Designing a small binder for 5-hydroxyisourate hydrolase

A phenylalanine sits on a loop of 5-hydroxyisourate hydrolase, with the last helix of a 93-residue minibinder lying against it. The enzyme is our target, and the site continues across its neighbouring strands and loops.

Target sequence: MSTLSTHVLDTSTGRPAEGLSLTLEARSGEDFRELSRGVTNADGRVKDLSGANTKLQPGVYRLTFDTGAWFQARGQRGFYPYVQVVFEVTATDEHYHVPLLLSPFGFSTYRGS

Starting binder: QRPFTEEEKRAYARLIYAQAALGKYFEGPDFDEEQAEANANAQLREHMSAEDVERFSEEFEFEFGFDDSLSFEELVRAAQELDRELEELFARR

Here is the predicted structure of the unmutated complex.
Amino acid sequence: MSTLSTHVLDTSTGRPAEGLSLTLEARSGEDFRELSRGVTNADGRVKDLSGANTKLQPGVYRLTFDTGAWFQARGQRGFYPYVQVVFEVTATDEHYHVPLLLSPFGFSTYRGS
Amino acid sequence: QRPFTEEEKRAYARLIYAQAALGKYFEGPDFDEEQAEANANAQLREHMSAEDVERFSEEFEFEFGFDDSLSFEELVRAAQELDRELEELFARR
């Protein structure tokens, strides 16, 4: 079963984004259904968003980063209310890593391994 | 929402590339620079032409390089300054 992790860097400070909430959803038909939630640790990581009881089958997924709330809690104002990354899992036994490089007015992501 | 101005395109492109370049320091030795650049280019294409992306990629490479010419701290400072510039540009709208 494939697994999923993330890692968030606040590029405006050069520090990990601790305490950022995430939601993982799987596409089902034309809708997305929530599979799990996570909160980044002090290193800005969630090591396994798939969870012990959640299997990542091949399919389309959406990862939502609650970036607006995270900036607001820190007394900042971000341009985006949240960031969503839609990606496809094609393998059955791989680890997927979907990091976010984040600032108030920009973000960048890529698929790691 | 209105299309990006030329100034907004330039600042946005430079920010996105600087963030992508930070990936190697953040992710370590398994960082895929080619994939990160491809993702950055695709993200920029949502706001500008392919010709714009090529131009700004070349400008960034000339100015900063992707080949370890800048330290982590220098890249963070660049990203911070670019983010602030973009904030100011968007405030003019």

That phenylalanine is the target's F105. The binder's first helix crosses target L9, T11 and L101, while its second reaches F107, Y110 and R111. All structures and binding outcomes here are computed, not measured. Each round alters the working design, the best binder so far.

Round 1. Problem: Does Q80R make a better binder than the starting design?

Solution: Yes, it is predicted to bind better. Glutamine at this fourth-helix position hydrogen bonds to the backbone of target S12. Arginine keeps that bond and also lies against the serine, which may outweigh the lost contact between binder A36 and target Y110. Q80R enters the working design.

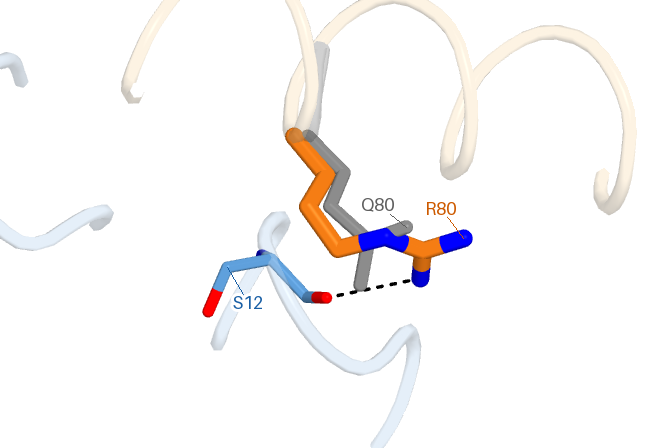
Q80R beside target S12, with the old side chain gray, the new one orange and the target's residues blue. The close-ups each come from a single predicted structure, whose polar contacts are dashed; the description keeps to bonds found in a majority of the models.

Round 2. Problem: Is complex formation favoured or disfavoured by F31L+E87V?

Solution: Disfavoured, the model says, so neither change stays. Leucine in the binder's loop still meets target Y110, but valine on the fourth helix hardly reaches target F105, where glutamate rested. The shorter reach may be the cost, though the changes are not separated.

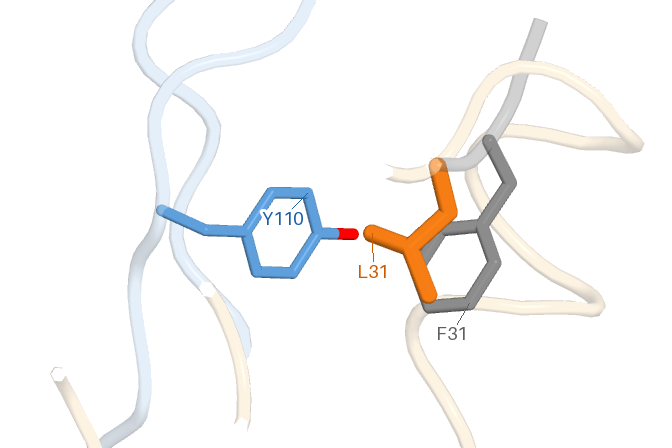
F31L next to target Y110.

Round 3. Problem: Does F31A damage binding?

Solution: It doesn't; predicted binding holds steady, and the working design keeps F31. Alanine gives up most of the contact with target Y110, while binder A36 regains its own. The ring at position 31 seems dispensable, which points to E87V as the likelier liability in round 2.

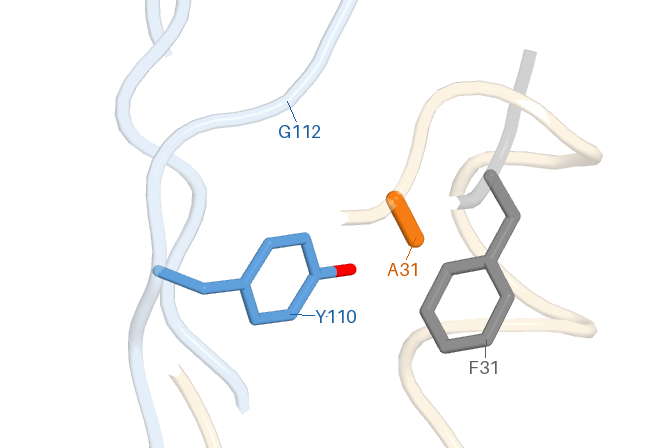
F31A with target Y110 and G112.

Round 4. Problem: Does L15Y+Q19Y leave binding increased, decreased or unchanged?

Solution: Sharply decreased in the prediction, and the pair is dropped. On the first helix, L15 only grazes the target, but Q19 hydrogen bonds to target T11 and S103 and nestles against L101 and F107. The variant cannot be placed reliably. Bulky tyrosines may crowd this spot and disrupt the glutamine's bonds.

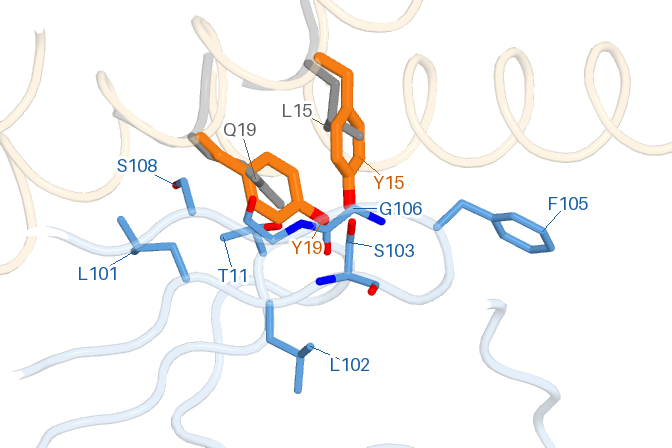
L15Y+Q19Y laid onto the earlier design's pose, near target T11, L101, S103 and F107.

Round 5. Problem: Is the Y12M+L22F version a better binder than the working design?

Solution: Yes, it is modelled as the better binder, and both first-helix changes are kept. Leucine 22 touches target T11, whereas phenylalanine also spans the hydrophobic L9 and L101. Binder position 12 goes from brushing the target to having no lasting contact. The broader ring is the likelier contributor, but it is not tested alone, and hydrogen bonds shift elsewhere too.

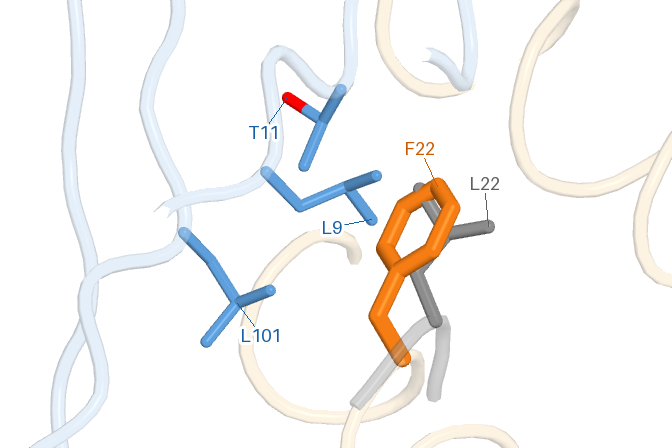
L22F among target L9, T11 and L101.

Round 6. Problem: Does F22V+E87I favour or disfavour the complex?

Solution: The modelled complex is strongly disfavoured, so the working design stands. No dependable arrangement emerges. Valine is probably too small to cover target L9, T11 and L101 as the ring does, and isoleucine replaces the glutamate lying on target F105. Both new side chains also branch near the backbone, which can strain a helix.

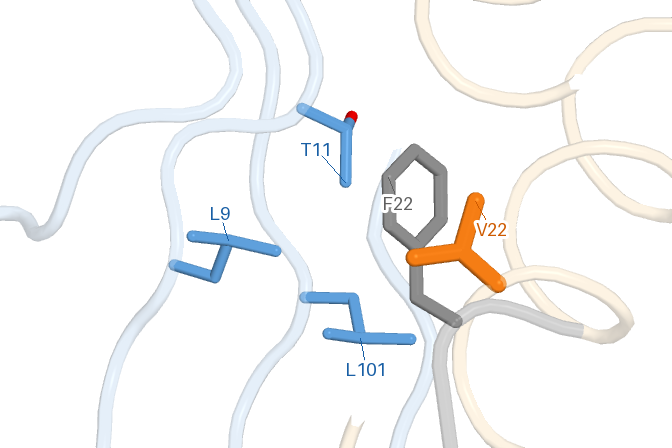
F22V with target L9, T11 and L101.

Round 7. Problem: Is binding harmed by I16L+E87F?

Solution: It is; predicted binding suffers badly, and both changes are discarded. Beforehand, I16 on the first helix skims target F107 and S108, and E87 rests on target F105. Aromatic rings can stack, but this variant has no trustworthy placement, so its contacts cannot explain the loss.

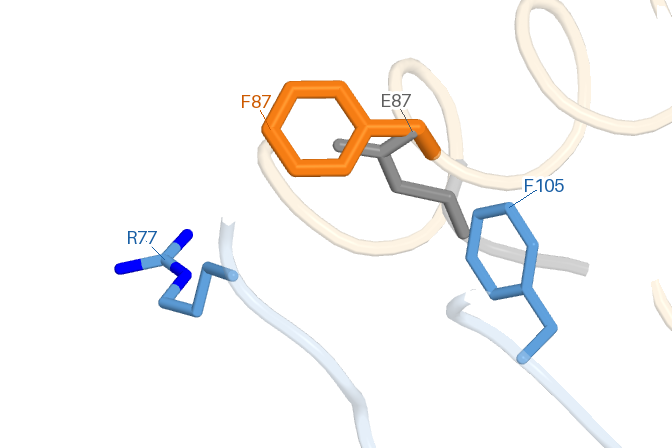
E87F near target R77 and F105.

Round 8. Problem: Does binding rise, fall or stay level with F72N+R80A?

Solution: It is predicted to fall steeply, and the pair is set aside. F72 on the fourth helix covers target L9 and G14, while the small, polar asparagine holds no stable contact. Alanine 80 still touches target S12 but cannot hydrogen bond through its side chain. Either loss could matter, and new hydrogen bonds from binder E27 and N39 apparently do not compensate.

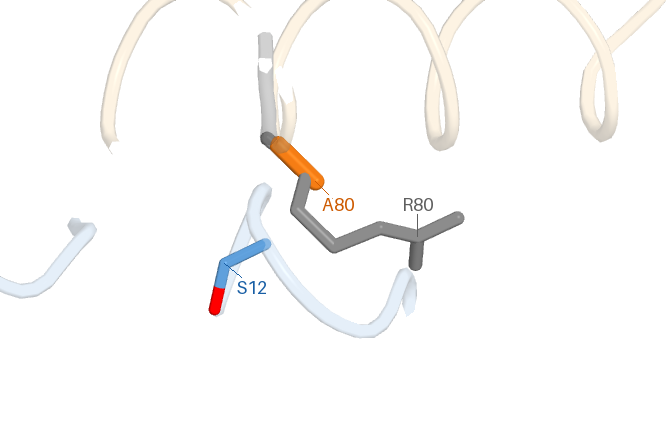
R80A beside target S12.

Round 9. Problem: Does Q35E+R80Q give a better binder than the working design?

Solution: No, it is predicted to be poorer and is not kept. Q35 on the second helix lies against target R111 and bonds to its backbone. Glutamate scarcely touches that arginine, despite their opposite charges. Glutamine 80 retains the bond to target S12 but gives back the packing gained in round 1, so both changes may contribute.

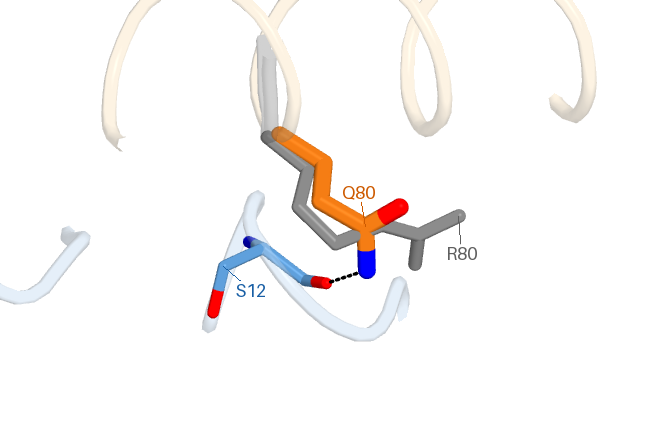
R80Q beside target S12.

Round 10. Problem: Is complex formation favoured or disfavoured by I16L+A20L?

Solution: Neither; the prediction is about the same, and the working design stays. On the first helix, leucine 16 settles against target S108, which isoleucine only skimmed, while position 20 remains at the fringe of the interface. The extra hydrophobic bulk seems to offer little. Tolerance of I16L here suggests that E87F was the trouble in round 7.

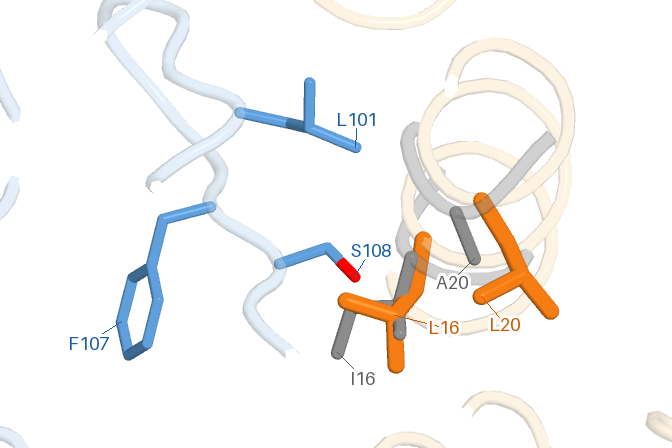
I16L+A20L with target L101, F107 and S108.

Round 11. Problem: Does F26L+N41D damage binding?

Solution: It doesn't; computed binding improves, and both changes carry forward. Leucine 26 on the first helix keeps the ring's contacts with target H7 and L9 but lets go of L101. Position 41 on the second helix makes no sustained target contact before or after. The contacts do not explain the gain, and neither change can take sole credit.

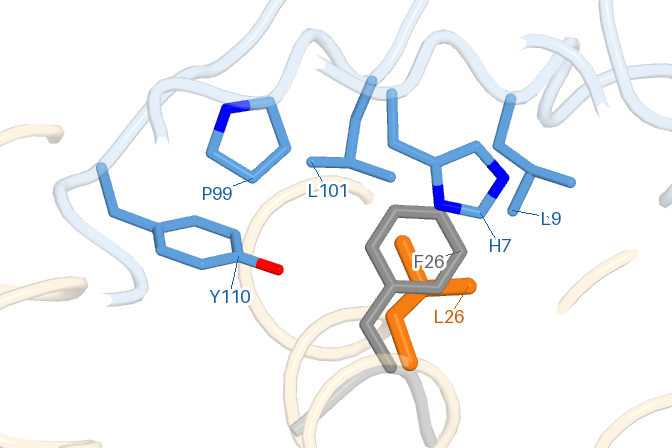
F26L among target H7, L9, P99, L101 and Y110.

Round 12. Problem: Is binding increased, decreased or unchanged by D83L+E87L?

Solution: Greatly decreased, by prediction, so the pair is rejected. D83 on the fourth helix fits against the target from S103 to F105, hydrogen bonding to the serine and to the F105 backbone, with binder E87 alongside. The variant finds no reliable position. Leucine side chains cannot make those bonds, a plausible reason for the loss.

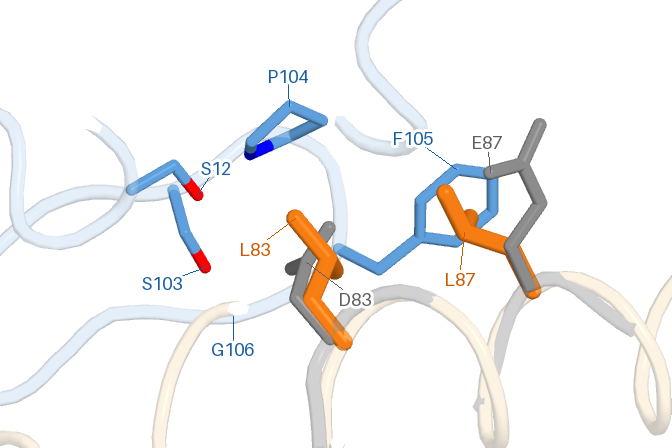
D83L+E87L laid onto the earlier design's pose, near target S103, P104 and F105.

Round 13. Problem: Is the F22Y+A36Y version better than the working design?

Solution: No, it is modelled as a far poorer binder and goes no further. Tyrosine 22 keeps the contacts with target L9, T11 and L101 and adds a bond to the T11 backbone. Tyrosine 36 on the second helix meets target Y110, as alanine did. However, binder F31 loses target Y110 and binder F72 loses target L9, so the added bulk may displace neighbours.

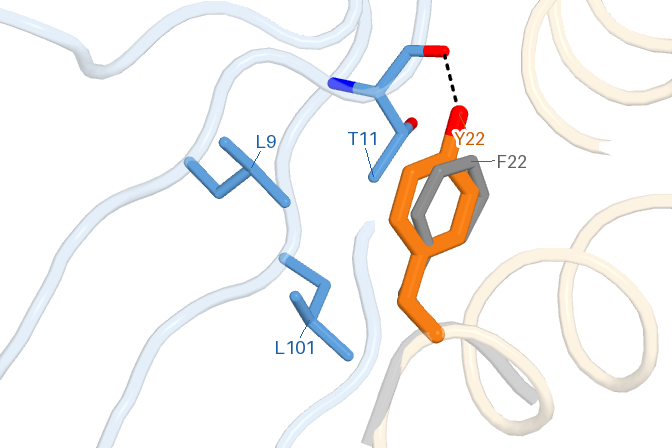
F22Y with target L9, T11 and L101.

Round 14. Problem: Does L26Y+L86R favour or disfavour the complex?

Solution: It heavily disfavours the predicted complex, so both leucines stay. L26 lies on target H7 and L9, and L86 on the fourth helix lies on target F105. With no credible placement for the variant, we can only infer that a larger polar ring, a new charge, or both fit these contacts poorly.

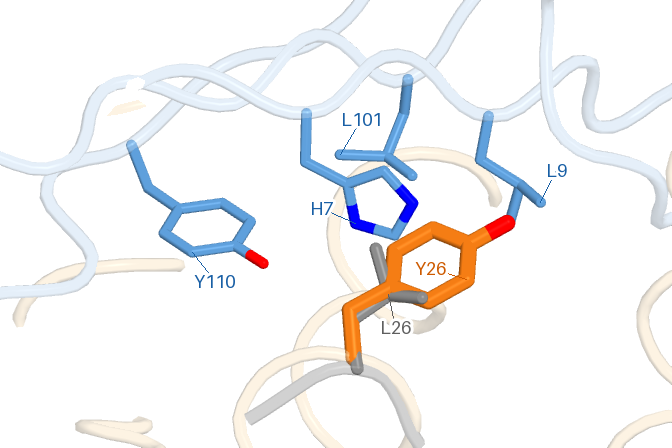
L26Y laid onto the earlier design's pose, near target H7, L9, L101 and Y110.

Round 15. Problem: Is binding harmed by R80K+D83E?

Solution: It is; expected binding suffers greatly, and neither change is adopted. Both preserve charge, yet lysine loses arginine's bond to target S12 and nearly all contact with it. Glutamate keeps aspartate's hydrogen bonds but no longer packs against target S103. Side-chain shape and length appear to matter beyond charge alone.

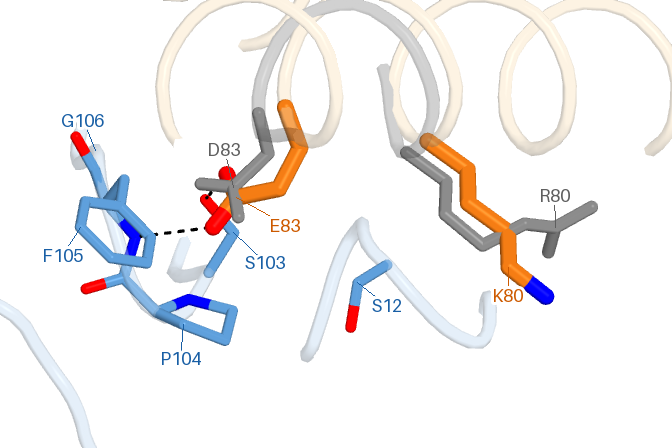
R80K+D83E with target S12, S103, P104 and F105.

Round 16. Problem: Does binding rise, fall or stay level with L15I+E87R?

Solution: It falls a long way in the model, leaving the working design as it is. Binder L15 by now rests on target G106, whereas isoleucine merely brushes S103. Arginine 87 still lies against target F105 but reverses the charge. The lost packing or the reversal could be responsible; the contacts do not settle it.

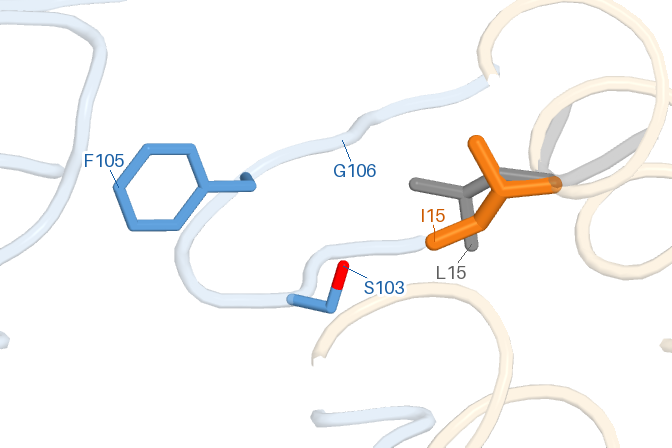
L15I near target S103, F105 and G106.

Round 17. Problem: Does L15I+Q43D make a better binder than the working design?

Solution: No, it is predicted to be much poorer and is dropped. L15 covers target G106, while Q43 on the second helix lies against target F107 and bonds to its backbone. The variant's position is uncertain. Aspartate is shorter than glutamine and lacks its hydrogen bond donor, which may break that link, though L15I could also contribute.

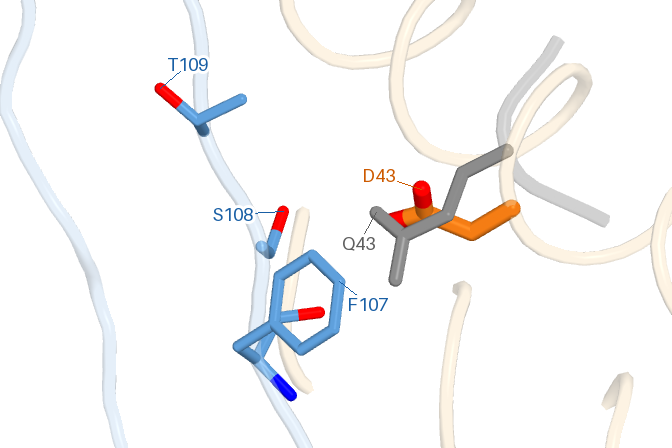
Q43D laid onto the earlier design's pose, near target F107, S108 and T109.

The best design overall comes from round 11 and carries Y12M+L22F+F26L+N41D+Q80R. It is predicted to bind far better than the start, with a confidently modelled interface.

Final binder: QRPFTEEEKRAMARLIYAQAAFGKYLEGPDFDEEQAEANADAQLREHMSAEDVERFSEEFEFEFGFDDSLSFEELVRAARELDRELEELFARR

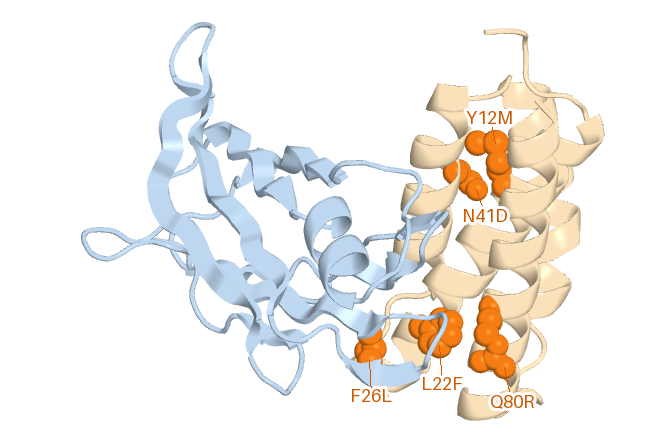
The whole final complex, with the target pale blue, the binder pale orange and side chains that differ from the start as orange spheres.

So what does this target want? Over its H7, L9, T11 and L101, the predictions favour carefully sized hydrophobic side chains: phenylalanine at binder positions 22 and 72, and leucine at 26. They also favour polar groups that reach the target's backbone, with binder R80 bonding to S12, Q19 and Q43 to F107, and Q35 to R111. Around target F105, the favoured arrangement is a short, hydrogen-bonding aspartate at binder position 83, with L86, E87 and F90 against the phenylalanine and L15 on neighbouring target G106. Binder position 31 can do without its ring.

The predictions argue against tyrosine at binder positions 15, 19, 22, 26 and 36, against shrinking 22 or 72, and against replacing E87, since every variant that does so fares worse. Most of this evidence comes from paired changes, so blame on any single position is tentative. Even swaps that preserve charge or size deserve caution, because the modelled interface seems to depend on the shape and reach of its side chains.